The target is a CMP/dCMP-type deaminase domain-containing protein from Pocilloporidae, a family of stony corals. The site is one face of a helix near its N-terminus, together with the neighboring loops.

Target sequence: MSTYAPTKEEKERFMSRAIELSAEGAFKGHGGPYGAVVVKNGKIVGEGYNRVLVDCDPSAHGEVVAIRNAGKNLGTFELTGCSLYTNFEPCPMCGATIWWSKLDRVYYAQPVKGSTVHHEENQAQVLNFVVTPIDKRSIPGDRLRVKQGRHLTSLKNI

Starting design, a minibinder of 81 residues: QRREQRLAKAFQLRSRIFAIIMLLEFKKRKGKNDESIDKKLEKAEKMYEELVKQAPEIAKNTSSVEELYKLVRELYKELEQ

Here is the predicted structure of the unmutated complex.
């Protein structure tokens, strides 16, 4: 397929758009100051900014929204050949969404380290939560065993 | 309820100023050393620090934040052309 590689100027243009989206969402009061774009072959195929407040959706981070929109626009949940540009380093939730999306690369402008104490503590808390065994988390998970294997009973009778 | 409204407003103002700082930093990276951008950035950074420090009391300078945003948006429009 295409051998597209962004120039320095293209990378800056896509990041500028992500930053502009972050400002748009923050000034509209839709969510925090976070924006992102998904790019394929030099074209923006999905945009997003944080909509946590306006949509009442704790998962509606700029990266998640941009990935959702790119998937809809491309008709696929796998975004191979795409790159994500985001104004702030993705949190662990967005990192997992990026993993499932199969994006080729992520560019971010502001790292979490050195940003603010609030950002550093919040990301550390989320990361610690997700790596803790599910039955020991502060919001614990319990396995519900469900019966399956009607087919296995049939095999025994053969 | 009134404290929650002030905290929500504080969050929105802090978010807006952070976005202004990001716009200014990116504009500065792409342009010459511009004293006007540096002064706006210094102002925005001071506002951000004040808002983080005094979250319940920060609503006093809402008009200053909106003025700064208008100036930054005008500067940023040049990047879109």
């Amino acid at each position: 397929m295409s051998t597209y590689a962004p120039t320095k100027e293209e990378k800056e243009r896509f990041m500028s758009r992500a930053i502009e989206l972050s400002a748009e969402g923050a000034f509209k009061g839709h969510g925090g100051p976070y924006g992102a774009v998904v790019v394929k072959n030099g074209k923006i195929v999905g945009e997003g900014y944080n909509r946590v407040l306006v949509d009442c959706d704790p998962s509606a981070h700029g990266e998640v929204v941009a990935i959702r929109n790119a998937g809809k626009n491309l008709g696929t949940f796998e975004l191979t050949g795409c790159s994500l540009y985001t104004n702030f380093e993705p949190c662990p939730m967005c990192g997992a969404t990026i993993w499932w999306s199969k994006l080729d690369r992520v560019y971010y402008a502001q790292p979490v380290k050195g940003s603010t104490v609030h950002h550093e503590e919040n990301q550390a808390q989320v990361l610690n939560f997700v790596v803790t065994p599910i039955d020991k988390r502060s919001i614990p998970g319990d396995r519900l065993r469900v019966k399956q294997g009607r087919h296995l009973t049939s095999l025994k009778n053969i | 309820q009134r404290r929650e409204q002030r905290l929500a407003k504080a969050f929105q103002l802090r978010s807006r100023i952070f976005a202004i700082i990001m716009l200014l930093e990116f504009k500065k990276r792409k342009g010459k050393n511009d004293e006007s951008i540096d002064k706006k950035l210094e102002k925005a950074e001071k506002m951000y620090e004040e808002l983080v420090k005094q979250a319940p009391e920060i609503a006093k300078n809402t008009s200053s934040v909106e003025e700064l945003y208008k100036l930054v948006r005008e500067l940023y429009k040049e990047l879109e052309q």

All structures and outcomes here are computed predictions, and none has been tested by experiment.

At the start, the binder's first helix supplies most of the interface. Its F11 rests on target L53, S15 on target P33, and F18 on target P33 and F88. Binder R16 and I20 meet target F27, with R16 also hydrogen bonding to that residue's backbone. Binder A19, L23 and F26 follow the target helix, while M22 reaches target N87 and Q110. From the second helix, binder Y48 touches target T116.

Each design adds a few swaps to the baseline, the best binder so far. Swaps always name binder residues.

What does F26Y/Y69M do to the starting design?

Result: It comes out about level in the prediction, so the baseline stays. Binder F26 covers target E12, M15, S16 and I19, whereas the tyrosine keeps only I19. Position 69 has no stable contact either way. Binder M22 loses target Q110, but binder Q12 gains a hydrogen bond to the backbone of target G29, and binder S15 reaches target G32. These gains and losses may cancel.

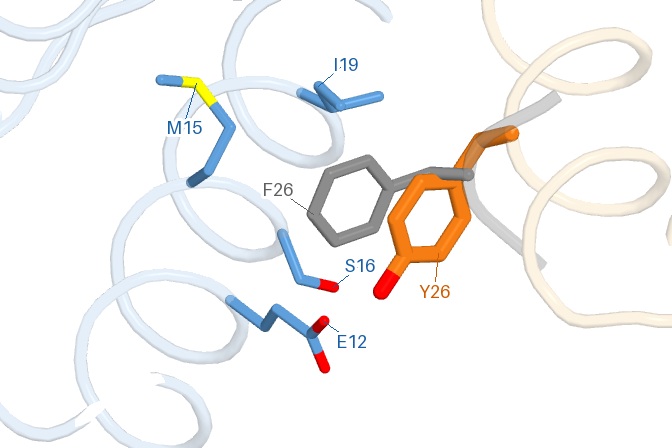
F26Y is shown with the old side chain in gray, the new one in orange, and target E12, M15, S16 and I19 in blue. Each close-up shows one of several predicted models, with close polar atoms joined by dashes; the text follows the consensus of the predictions, so the two can differ.

How does F18I/A19W/Y48N fare?

Result: This design falls behind in the prediction, with no reliable placement on the target. It removes the aromatic rings that meet target P33, F88 and T116, and puts a bulky tryptophan where alanine sits against target A23. Lost packing or crowding could each be responsible.

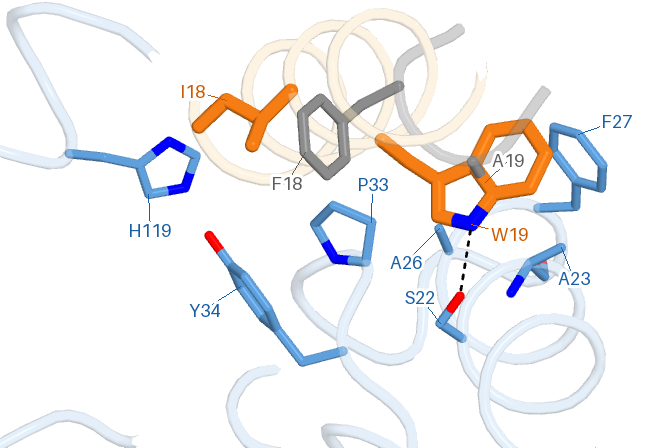
A19W and F18I are shown near target A23, F27, P33 and H119.

What happens with R16W/M22V?

Result: The pair is computed to be unfavorable, and the binder's position becomes uncertain. Tryptophan may be unable to reproduce arginine's hydrogen bond to the backbone of target F27, and the short, branched valine probably lacks methionine's reach toward target N87 and Q110.

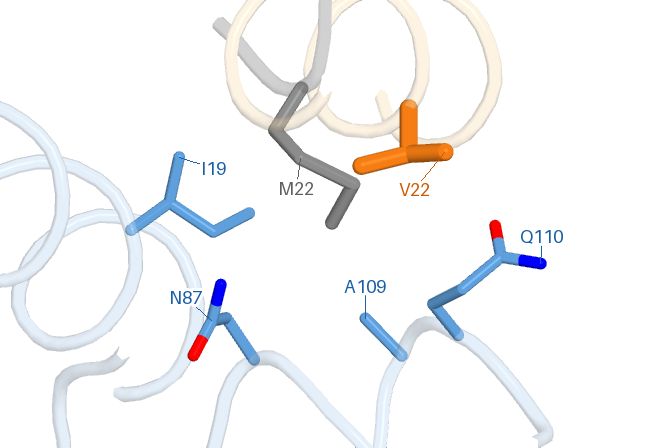
M22V is laid onto the baseline's pose beside target I19, N87, A109 and Q110.

Where does S15L/K30H land?

Result: It comes out behind in the prediction and finds no dependable fit. In the baseline, the small binder S15 lies against target P33, while binder K30 only grazes target E12. Leucine may be too bulky beside the proline's loop, although the two swaps cannot be judged separately.

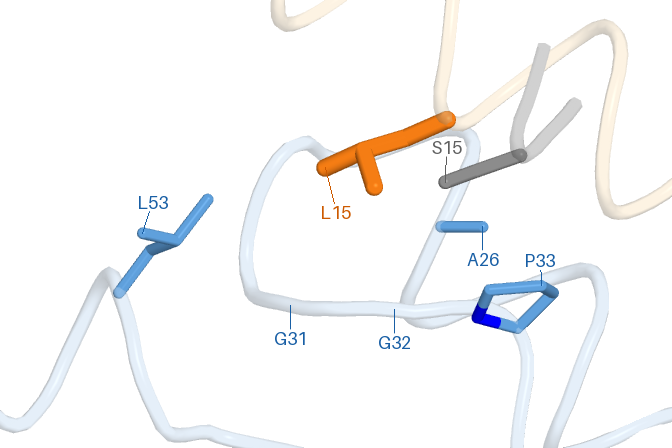
S15L is shown with target A26, G31, G32, P33 and L53.

What is the effect of M22F/K30R/R73F?

Result: The combination is computed to be unfavorable, leaving no trustworthy contacts to inspect. Of the replaced residues, only binder M22 is firmly in the interface. A rigid ring might fit beside target N87 and Q110 less easily than a flexible methionine.

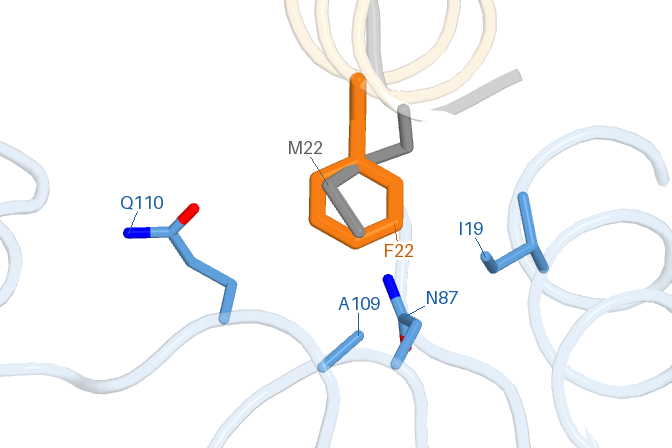
M22F appears among target I19, N87, A109 and Q110.

How does F11L/Y48L/E66Q compare with the baseline?

Result: The prediction puts it behind, without a clear docking arrangement. Leucine keeps positions 11 and 48 hydrophobic but removes the broad rings that lie on target L53 and T116, so shape may matter here. Binder E66 has no regular target contact to lose.

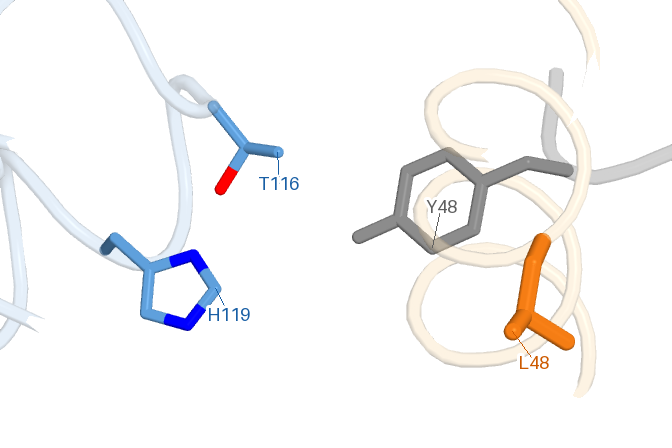
Y48L is overlaid on the baseline's pose near target T116 and H119.

What comes of R16S/Y69A?

Result: These swaps are computed to be unfavorable, and the binder cannot be placed with confidence. Serine is probably too short to lie along target F27 and reach its backbone as arginine does. Binder Y69 makes no steady target contact, though trimming it could affect the binder's own fold.

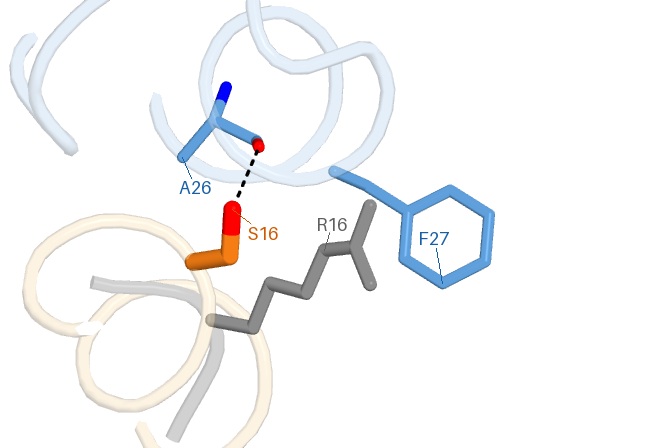
R16S is shown next to target A26 and F27.

How does the starting design respond to S15D/R73H?

Result: The new design comes out far ahead in the prediction and becomes the baseline. Binder D15 keeps serine's contact with target P33. On the third helix, H73 now rests against target F27, where arginine had no lasting contact, and binder R16 adds packing on target A26.

Histidine's ring may help enclose the target's phenylalanine, while the short, polar aspartate may suit the loop better than the leucine tried earlier. Because the swaps arrive together, neither can take the credit alone.

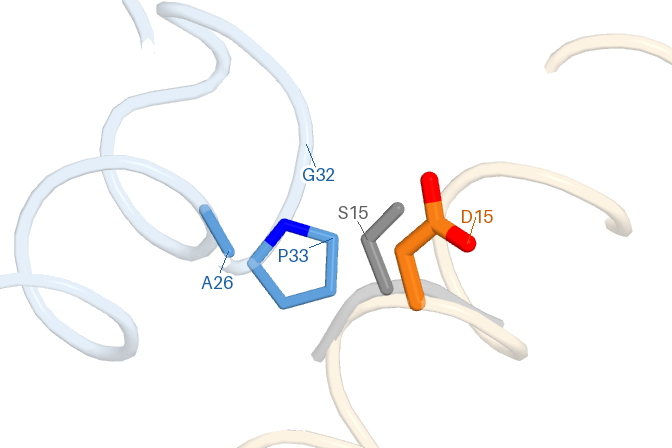
S15D is shown beside target A26, G32 and P33.

What does Q12A/R16Y/F26L do to this baseline?

Result: It is computed to be strongly unfavorable, and no convincing placement emerges. In the baseline, binder R16 hydrogen bonds to the backbones of target A26 and F27, an arrangement tyrosine is unlikely to copy. Leucine also offers the target helix less surface than binder F26. Binder Q12 only brushes target G29, making its loss a less obvious cause.

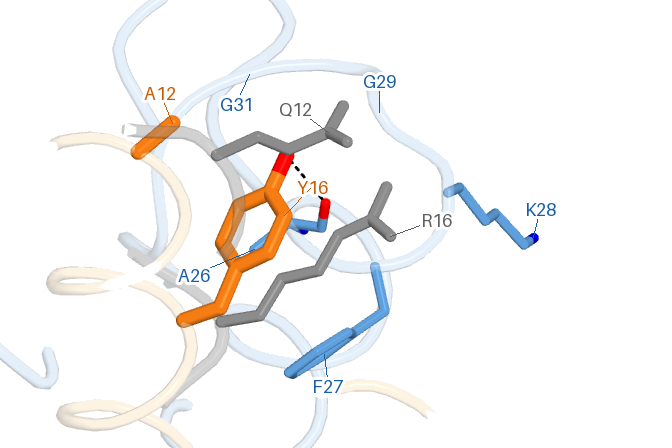
R16Y and Q12A appear with target A26, F27, K28 and G29.

How does F18D/F26Y turn out?

Result: This design lands far behind in the prediction. Binder D18 hardly reaches target P33 and loses target F88. Binder Y26 keeps the phenylalanine's contacts and adds a hydrogen bond to the backbone of target E12. Elsewhere, packing is lost between binder R16 and target A26, and between binder Y48 and target T116.

Since F26Y appeared earlier in a design that came out level, the likelier cause is exchanging the ring at 18 for a charge beside a hydrophobic patch.

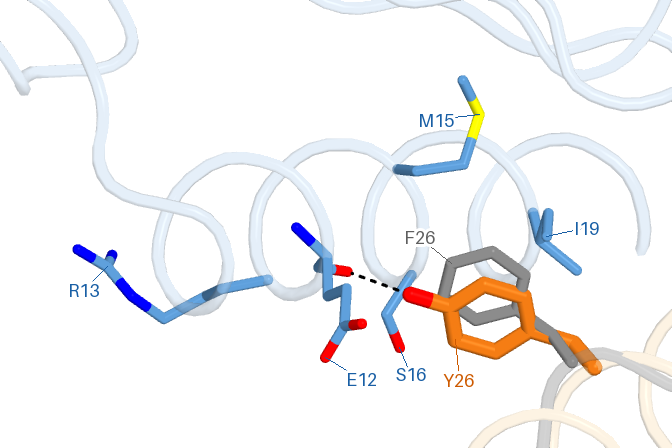
F26Y is shown along target E12, R13, M15, S16 and I19.

What follows from M22D/Y48F/E66D?

Result: The set is computed to be highly unfavorable, with the binder's placement unresolved. Baseline M22 sits among target I19, N87 and Q110, where a short, charged aspartate might be costly to bury. The other swaps are chemically milder but could contribute.

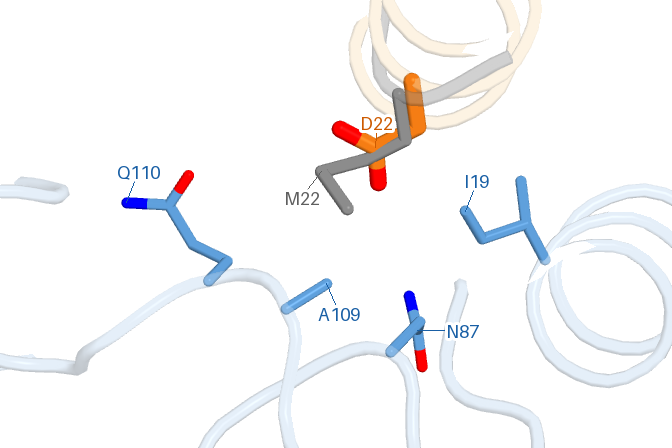
M22D is shown with target I19, N87, A109 and Q110.

Where does R16N/L23Y stand?

Result: It comes out behind in the prediction. Binder N16 still touches target F27 but loses arginine's backbone hydrogen bonds. Binder Y23 keeps target I19 while giving up E20 and A23. Binder F18 picks up target T116 and H119, and binder M22 trades target I19 for P33, apparently without making up the difference.

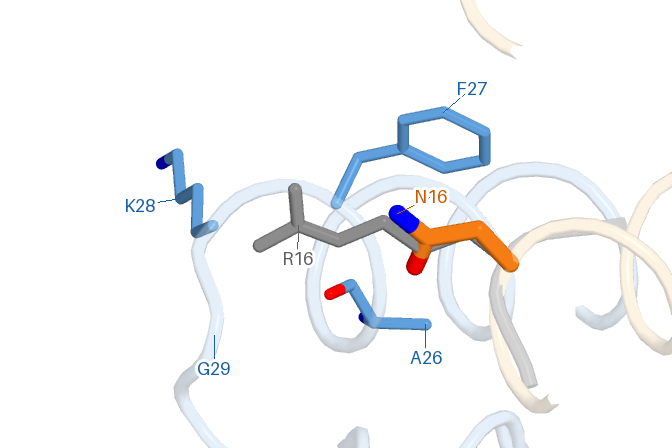
R16N appears beside target A26, F27, K28 and G29.

What changes with F18L/F26E/Y76F?

Result: The prediction places this design far behind, and the binder shifts on the target. Binder L18 keeps target P33 but exchanges F88 for H119, binder E26 retains only target I19, and binder F76 holds target F27 but loses A23. Some contacts form along the target loop from G29 to P33, yet binder D15 leaves P33 and binder R16 loses its hold on target A26. With so much moving, no single swap can be blamed.

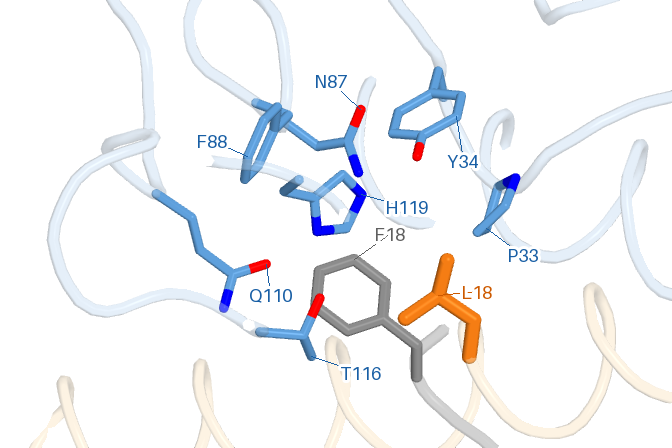
F18L is shown among target P33, F88, Q110 and H119.

How does I20M/H73W perform?

Result: The pair is computed to be strongly unfavorable. Binder M20 touches target F27 as isoleucine does, but W73 loses histidine's contact with that ring. Binder Y76 also comes off target A23, while binder F18 gains target H119. A plausible reading is that the larger tryptophan keeps the third helix from seating well.

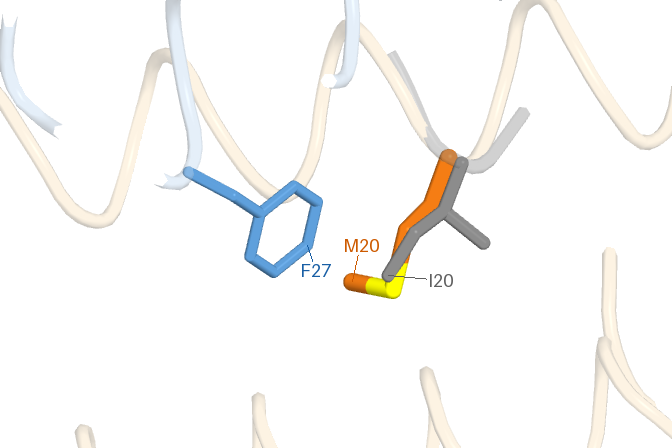
I20M is shown against target F27.

What about A19Y/H73D?

Result: It finishes far behind in the prediction, with no well-defined position on the target. As with A19W, a large ring replaces the alanine facing target A23 and may crowd it. Aspartate at 73 is also likely a poor partner for the nonpolar ring of target F27.

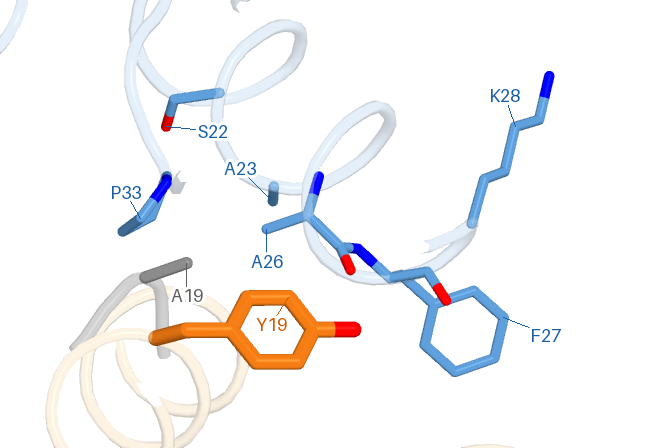
A19Y appears near target S22, A23, A26, F27 and P33.

What does M22Q/F26N/I37L bring?

Result: This design is computed to be favorable and takes over as the baseline. Binder Q22 still lies against target I19 and N87, gives up Q110, and hydrogen bonds to both the backbone and side chain of N87. Binder N26 covers less than phenylalanine did, keeping target S16 and I19, but adds a hydrogen bond to S16. Position 37 stays out of the interface, and binder Y76 loses target A23.

Neutral amides can both donate and accept hydrogen bonds, which may repay the lost packing. The acidic D22 and E26 of earlier designs lack that versatility, although other swaps accompanied them too.

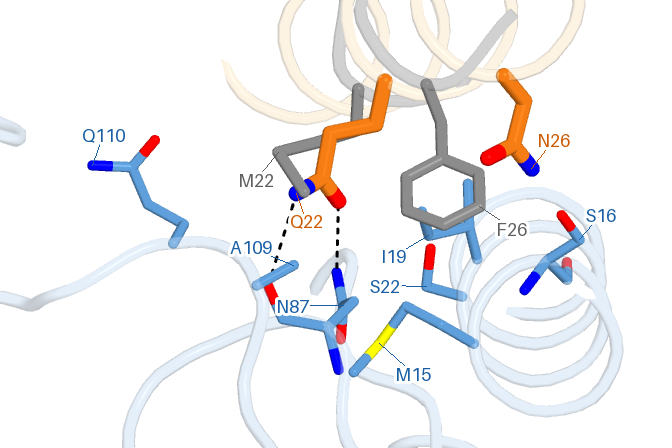
M22Q and F26N are shown with target S16, I19, N87 and Q110.

How does K30L/Y48H fare on this baseline?

Result: It comes out ahead in the prediction, and both swaps are kept. Binder K30 only skims target S16, whereas L30 settles against target E12, perhaps on the nonpolar part of its side chain. Binder H48 loses tyrosine's contact with target T116, suggesting that this contact is dispensable here. Neither swap's effect is isolated.

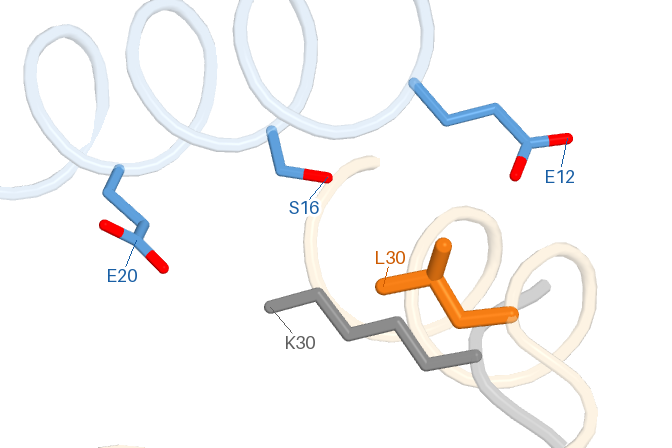
K30L is shown near target E12, S16 and E20.

The best design overall carries S15D/M22Q/F26N/K30L/I37L/Y48H/R73H. It comes out far ahead of the start in the prediction, and its interface is modelled with confidence.

Final sequence: QRREQRLAKAFQLRDRIFAIIQLLENKKRLGKNDESLDKKLEKAEKMHEELVKQAPEIAKNTSSVEELYKLVHELYKELEQ

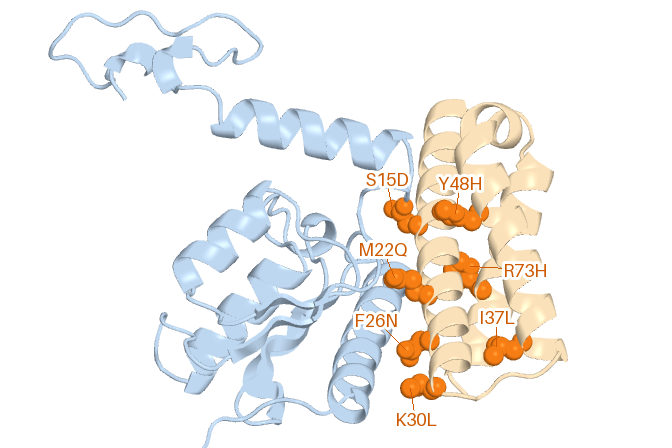
The final complex shows the target in pale blue and the binder in pale orange, with side chains that differ from the start as orange spheres.

The predictions favor a binder that surrounds target F27, using R16 and I20 from the first helix and V72, H73 and Y76 from the third. Arginine at 16 also supplies a hydrogen bond to the backbone of target A26. Beside target P33, they favor a short polar residue such as aspartate at binder position 15, and phenylalanine at 18, which also meets target F88 and Q110.

Along the target helix, the preferred binder pattern is a small alanine at 19 against target A23, leucine at 23 across target I19, E20 and A23, and leucine at 30 against target E12. Neutral amides suit the polar partners, with binder Q22 bonding to target N87 and binder N26 to target S16.

The predictions argue against replacing binder R16 or F18, placing large rings at 19, putting leucine at 15, introducing acids at 22 or 26, and exchanging H73 for tryptophan or aspartate. Since every design combines swaps, these preferences for individual positions remain inferences.